# Side-chain replacements in a nanobody against 5-carboxymethyl-2-hydroxymuconate isomerase

Target sequence: MPHLSLEYSANLRGKVDFTELCLKLRDAVLGTGLFEIGAIRVRAFEASAWAVADALPENGFVDMSFRIGKGRSQEEKKRAGEAIFSTATNAMSRLLETQNFALSLEIREIESTLSWKKNAMHDRLRKQ

Starting nanobody: QVQLVESGGGLVQSGDSLRLSCTASGRISDLLFVGWYRQAPGKRRELVADIFDSGRLIYADSVKGRFTISRDNTKDTVYLQMNSLKPEDTAVYYCNAFSLPVPKNYWGKGTQVTVSS

The site on the isomerase was almost entirely helical. One stretch supplied K24, R26, D27, A28, G31 and T32, with L34 in the following loop. The other supplied E75, E76, K78, R79, E82, A83, S86, T87 and N90.

All structures and binding outcomes here were computed, not measured. Numbering is sequential along each chain, rather than by an antibody scheme. Each variant was made from, and compared with, the best design up to that point, called the working design. This was initially the starting nanobody, which could not be placed reliably on the target.

## 1. R56D and L100N

R56D reversed a charge in CDR2, and L100N put a polar amide in place of a CDR3 leucine. Neither original residue had an established partner. The variant was predicted to bind worse and was dropped. Its placement was also uncertain, leaving no contacts to explain the decline.

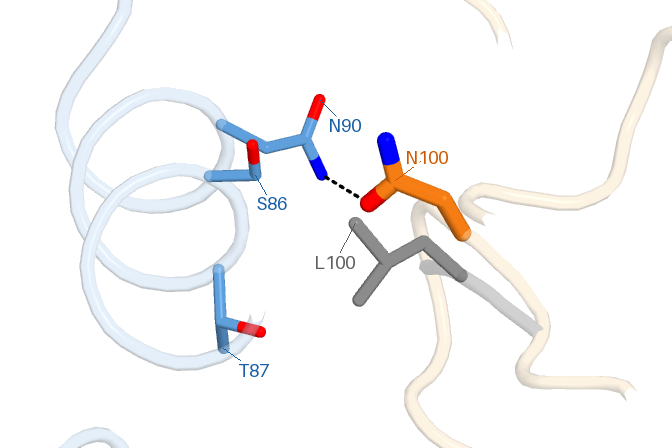
L100N near target S86, T87 and N90, with the old side chain in gray, the new one in orange and target residues in blue. Each close-up shows one of several predicted models, with close polar atoms joined by dashes; the discussion ignores those that don't recur across predictions.

## 2. V34I

V34I added a methylene group to a CDR1 residue with no known target contact. Computed binding was essentially unchanged. The binding mode remained unresolved, and valine was kept.

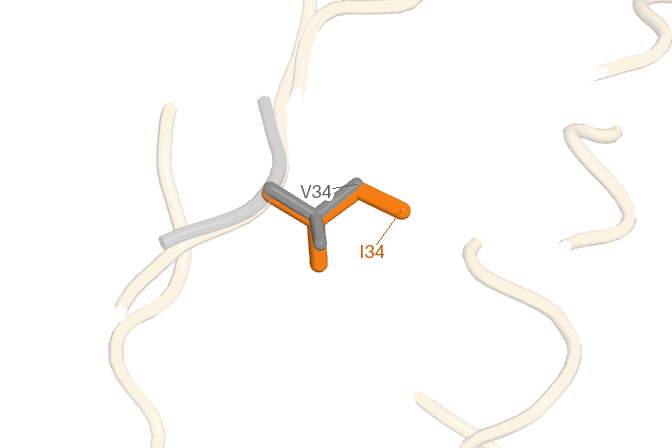
V34I, with no target residue close enough to be drawn.

## 3. S54T and I58V

In CDR2, S54T added a methyl group and I58V shortened a branched side chain. Neither position yet had an identifiable partner. The pair ranked higher and became the working design.

The nanobody now had a defined placement, with T54 against target S86 and V58 against K78. Compact, branched side chains may have fitted this helix well, although the two contributions could not be separated.

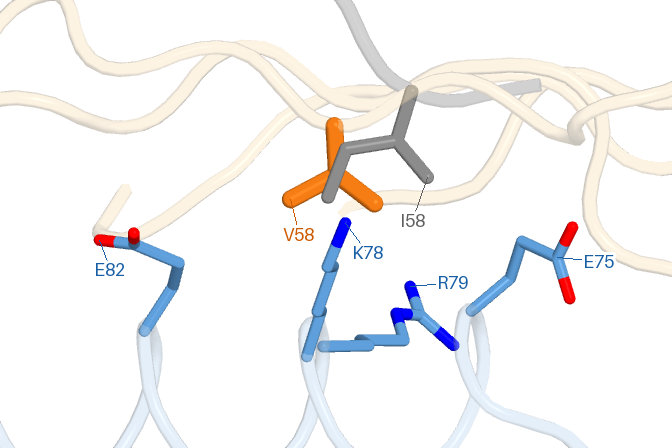
I58V with target E75, K78, R79 and E82.

## 4. L32Y and F33L

L32Y introduced an aromatic ring where CDR1 rested against target A83 and S86, while F33L removed one that lay against R79. Computed binding went down sharply, and the variant was discarded.

It could no longer be placed with confidence. Tyrosine may have crowded the helix, or leucine may have covered the arginine less well than a flat ring.

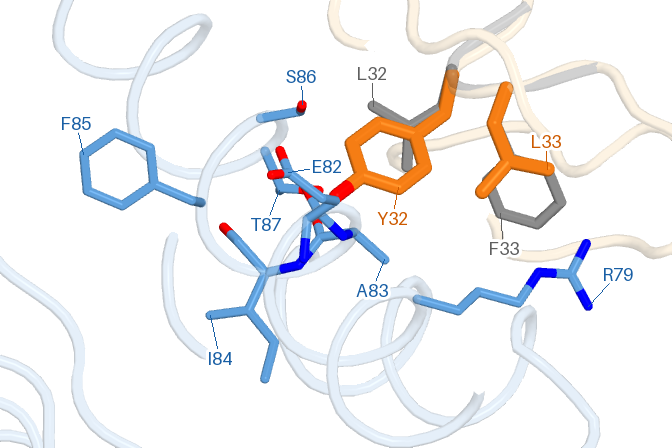
L32Y and F33L overlaid on the earlier design's pose, near target R79, E82, A83, S86 and T87.

## 5. D53Y

The CDR2 aspartate changed by D53Y had been hydrogen-bonded to target N90. This variant was a much poorer predicted binder, so aspartate stayed. No dependable model of the complex emerged. The long, rigid tyrosine probably could not reproduce a bond made by a short carboxylate.

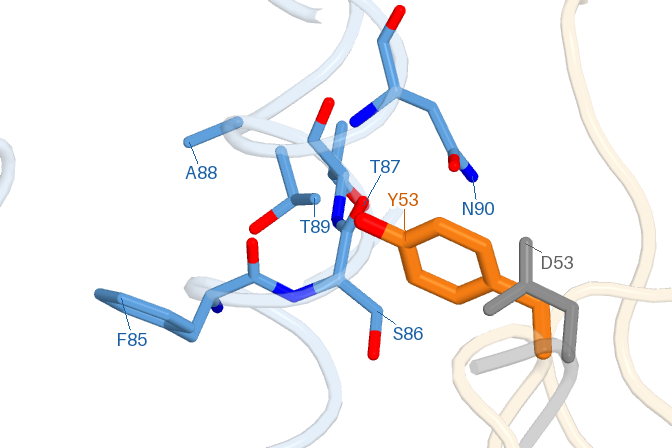
D53Y overlaid on the earlier design's pose, near target S86, T87, T89 and N90.

## 6. F98E and P101T

Both replacements were in CDR3. F98E changed a ring lying over target D27 and G31, and P101T changed a proline that only grazed K24. The variant ranked far lower and was set aside.

Its orientation on the target was uncertain. Glutamate would have put a negative charge beside D27, and losing proline could have loosened the loop. Either might have been responsible.

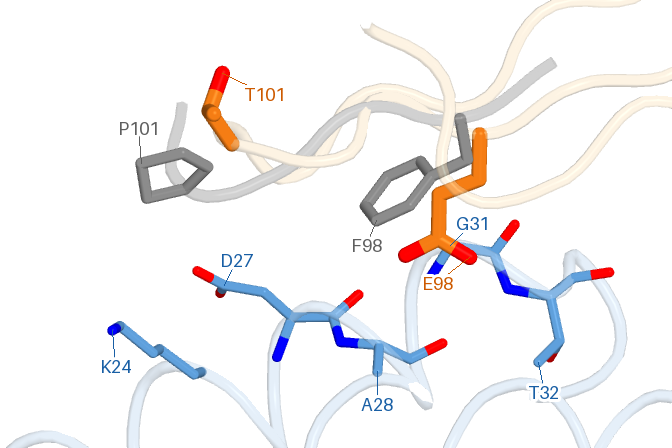
F98E and P101T with target K24, D27, A28, G31 and T32.

## 7. L32E

L32E put a carboxylate in place of the CDR1 leucine that touched target A83 and S86. The replacement was computed to be strongly unfavorable, and leucine was retained. There was no trustworthy placement to inspect, but covering an alanine methyl with a charged group would likely cost hydration and return little.

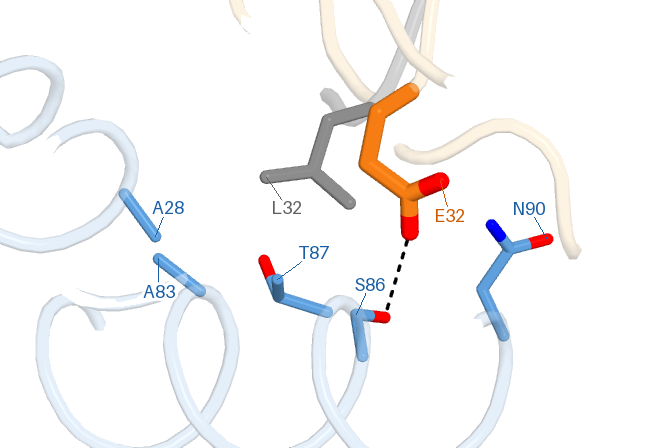
L32E with target A28, A83, S86, T87 and N90.

## 8. P103Q

P103Q exchanged a CDR3 proline, which sat against target D27, for a flexible amide. The variant was predicted to bind much better and became the working design.

Q103 stayed against D27 and also hydrogen-bonded to it. Unlike proline, glutamine can donate hydrogen bonds to a carboxylate, which probably explained part of the gain. The wider interface adjusted too: binder F33 reached target T32, and binder D53 gained a hydrogen bond to S86 as L32 lost touch with that serine. Binder E46 also came near target E75, a like-charge pairing.

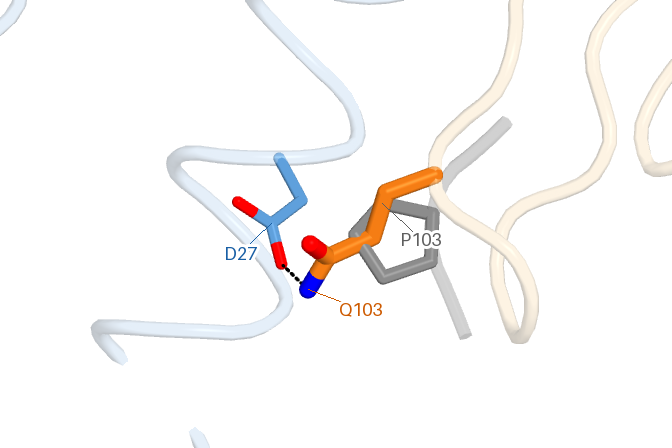
P103Q with target D27.

## 9. Q103V

Q103V put a short, nonpolar side chain in place of the glutamine that touched and hydrogen-bonded to target D27. Computed binding fell steeply, and glutamine was kept.

The pose became unreliable. Valine's side chain could not donate the bond, which supported the idea that Q103 offered more than relief from proline's rigidity.

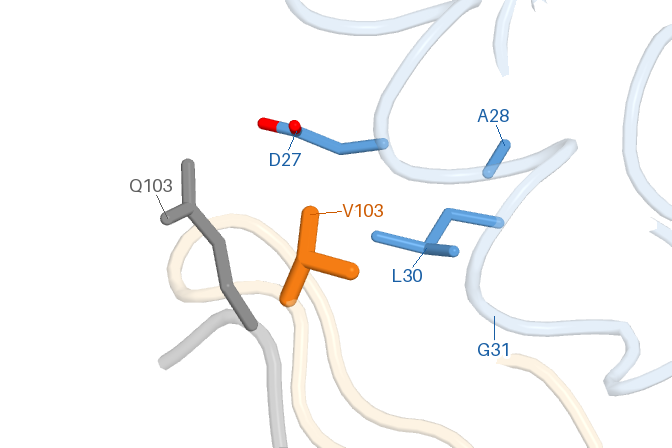
Q103V overlaid on the earlier design's pose, near target D27, A28, L30 and G31.

## 10. R56G and F98W

R56G removed the CDR2 side chain that lay against target E82 and formed a salt bridge with it. F98W enlarged the CDR3 ring over D27 and G31. Together they gave a far poorer predicted binder, which was not carried forward.

The model did not settle on a placement. Glycine offered E82 no side chain, and tryptophan may have been too bulky, but neither was tested alone.

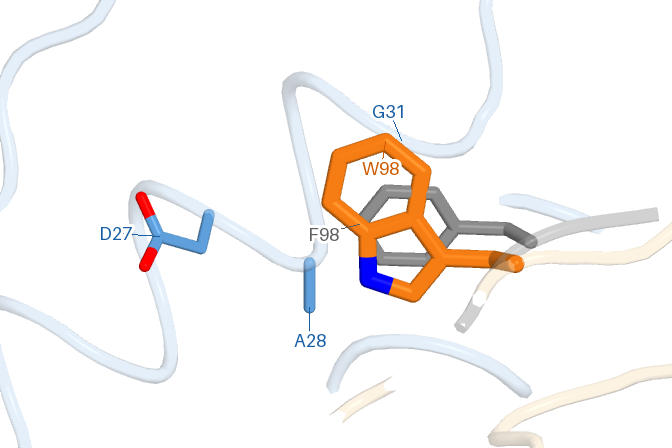
F98W with target D27, A28 and G31.

## 11. G35N and L100V

G35N added a side chain at a CDR1 glycine in marginal contact with target R79. L100V shortened the CDR3 leucine that spanned D27, A28 and T87. The combination ranked much lower and was dropped.

No credible binding mode remained. Asparagine may have lacked room, or valine may have been too short to reach both helices.

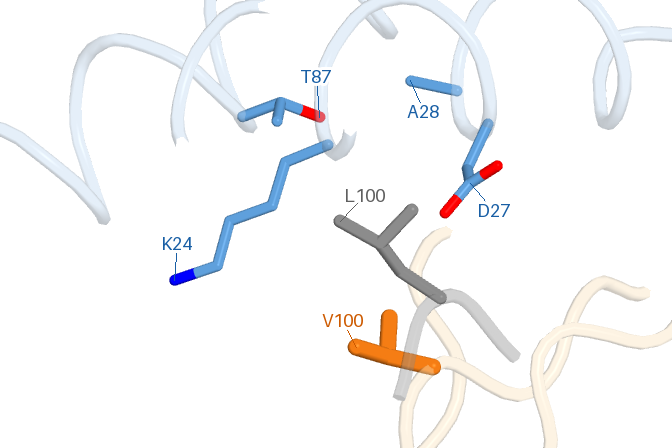
L100V overlaid on the earlier design's pose, near target K24, D27, A28 and T87.

## 12. D53Q and R56N

D53Q lengthened and neutralized the CDR2 residue hydrogen-bonded to target S86 and N90. R56N replaced the arginine salt-bridged to E82. The variant was predicted to bind worse, so the working design stood.

Q53 kept the bond to N90 but not to S86, while N56 touched E82 and hydrogen-bonded to it. The decline could have come from the missing S86 bond, a poorer fit at position 56, or both.

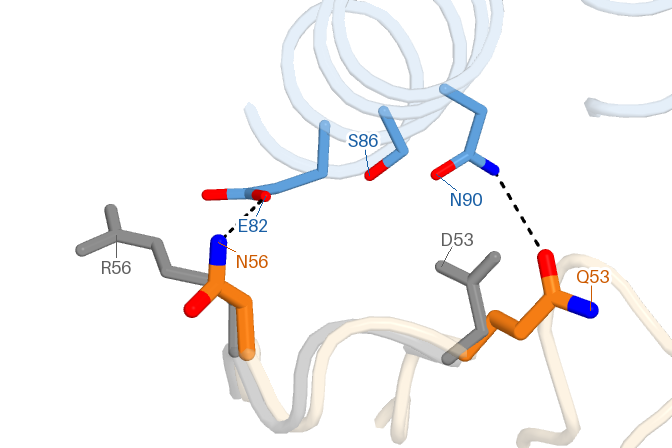
D53Q and R56N with target E82, S86 and N90.

## 13. R56S and S99N

R56S put a small hydroxyl in place of the arginine paired with target E82. S99N changed a CDR3 residue with no consistent target contact. Computed binding went up, and this became the working design.

S56 hydrogen-bonded to E82, while N99 likewise found no steady partner. The salt bridge was therefore dispensable in this combination. A short hydrogen-bonding group may have been cheaper to immobilize than a long arginine, though an indirect effect of N99 on its loop was also possible.

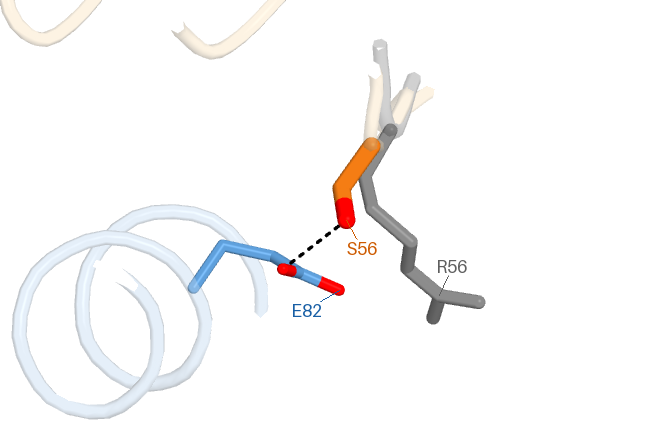
R56S with target E82.

## 14. D50E and V58D

D50E lengthened the CDR2 acid that formed a salt bridge with target R79. V58D added a charge where valine lay against E75 and K78. The pair was computed to be highly unfavorable and was discarded.

The complex could not be modelled reliably. The longer acid may have misaligned the salt bridge, or D58 may have lost nonpolar contact and been repelled by E75, despite the neighboring lysine.

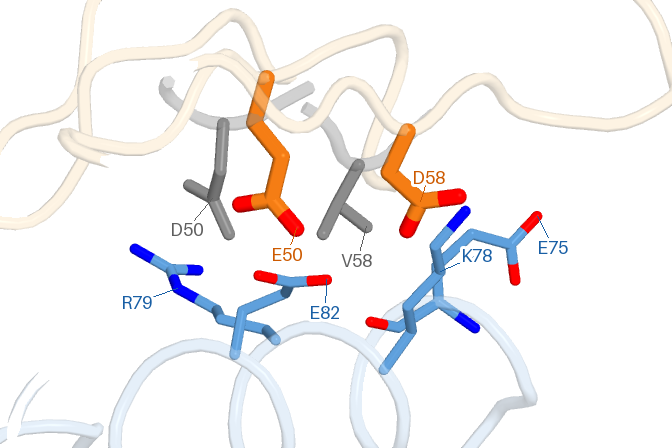
D50E and V58D with target E75, K78, R79 and E82.

## 15. L100E

L100E made an acid of the CDR3 leucine nestled against target D27, A28 and T87. The variant ranked far lower, and leucine stayed.

E100 hydrogen-bonded to T87, but the leucine's packing was gone, as was the bond from binder D53 to target S86. The new hydrogen bond apparently could not make up for those losses and a negative charge near D27.

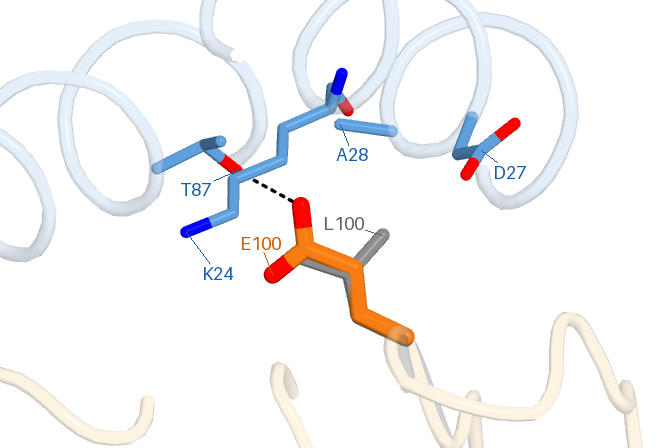
L100E with target K24, D27, A28 and T87.

## 16. F52A

F52A cut back to a methyl group the CDR2 ring that covered target R79, E82 and A83. Predicted binding was much worse, so phenylalanine was retained. The nanobody lost its defined placement, suggesting that the ring's broad contact along the helix was a major support for the interface.

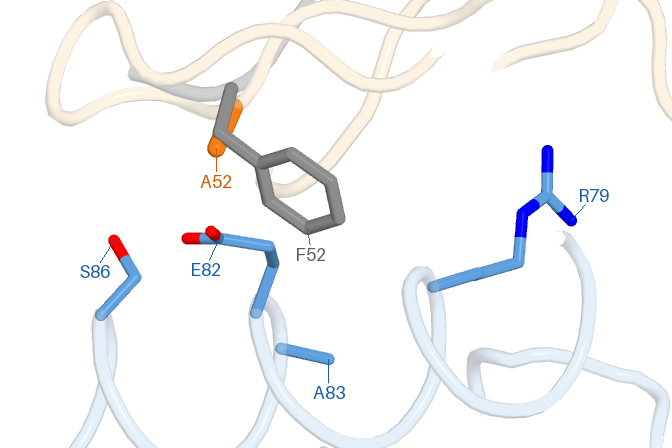
F52A overlaid on the earlier design's pose, near target R79, E82, A83 and S86.

## 17. L32I and D50Y

L32I moved the branch point of the CDR1 side chain touching target A83. D50Y substituted an aromatic ring for the CDR2 partner of R79. The result was a much poorer predicted binder and was not kept.

Its position on the target was unresolved. Losing the salt bridge while adding bulk was a plausible cause, but isoleucine's different shape could also have mattered.

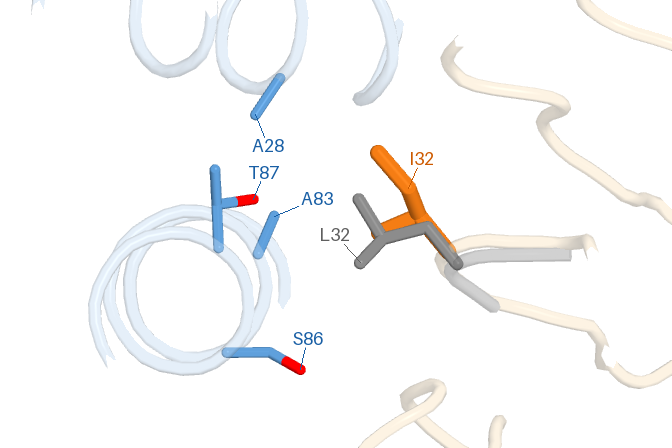
L32I overlaid on the earlier design's pose, near target A28, A83, S86 and T87.

## 18. S56D

S56D placed an acid at the CDR2 serine that hydrogen-bonded to target E82. Computed binding went down heavily, and serine stayed.

No reliable pose was obtained. Aspartate would have replaced a hydrogen-bond donor with a charge that repels E82. This also fitted the decline in variant 1, which carried D56 alongside another replacement.

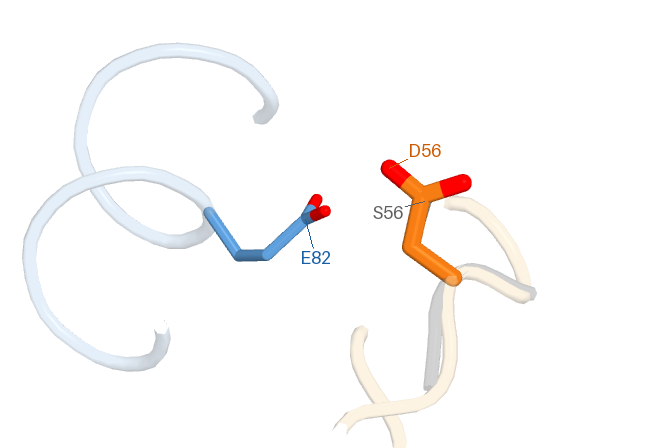
S56D with target E82.

## The resulting design and what the site favored

The best design was variant 13, carrying S54T, R56S, I58V, S99N and P103Q. It was predicted to bind far better than the starting nanobody, with a confidently modelled interface.

Final sequence: QVQLVESGGGLVQSGDSLRLSCTASGRISDLLFVGWYRQAPGKRRELVADIFDTGSLVYADSVKGRFTISRDNTKDTVYLQMNSLKPEDTAVYYCNAFNLPVQKNYWGKGTQVTVSS

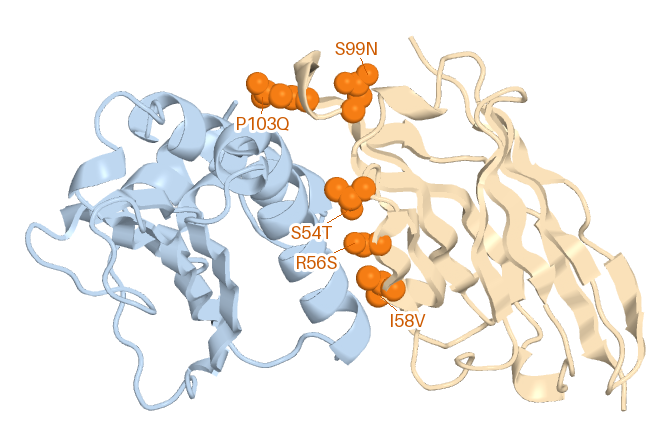
The final complex, with the target in pale blue, the nanobody in pale orange and side chains that differ from the start as orange spheres.

The predictions favored a binder that enclosed target R79. Binder D50 supplied a salt bridge and N96 a hydrogen bond, while F33, F52 and framework Y37 and L47 surrounded the arginine. The evidence was clearest for a large ring at position 52, since D50 and F33 were only changed in pairs.

Along the same helix, the predictions favored leucine at binder position 32 against A83, aspartate at 53 for S86 and N90, and a small, neutral hydrogen-bond donor at 56 for E82. Compact T54 and V58 sat against S86 and E75/K78, respectively, though they were only credited jointly.

On the other helix, the preferred arrangement was a hydrogen-bonding glutamine at binder position 103 for D27, with F98 over D27 and G31, and L100 bridging D27 and A28 to T87. Binder N105 also bonded to the backbone of G31.

The clearest things to avoid, by these predictions, were acids at binder positions 32, 56 and 100, tyrosine at 53, truncation of F52 and loss of the donor at 103. Like-charge pairings remained between binder E46 and target E75, and between binder K64 and target K78, but were never tested. Overall, the computed preference was for nonpolar cover over the helices, an acid for R79 and neutral donors facing D27 and E82.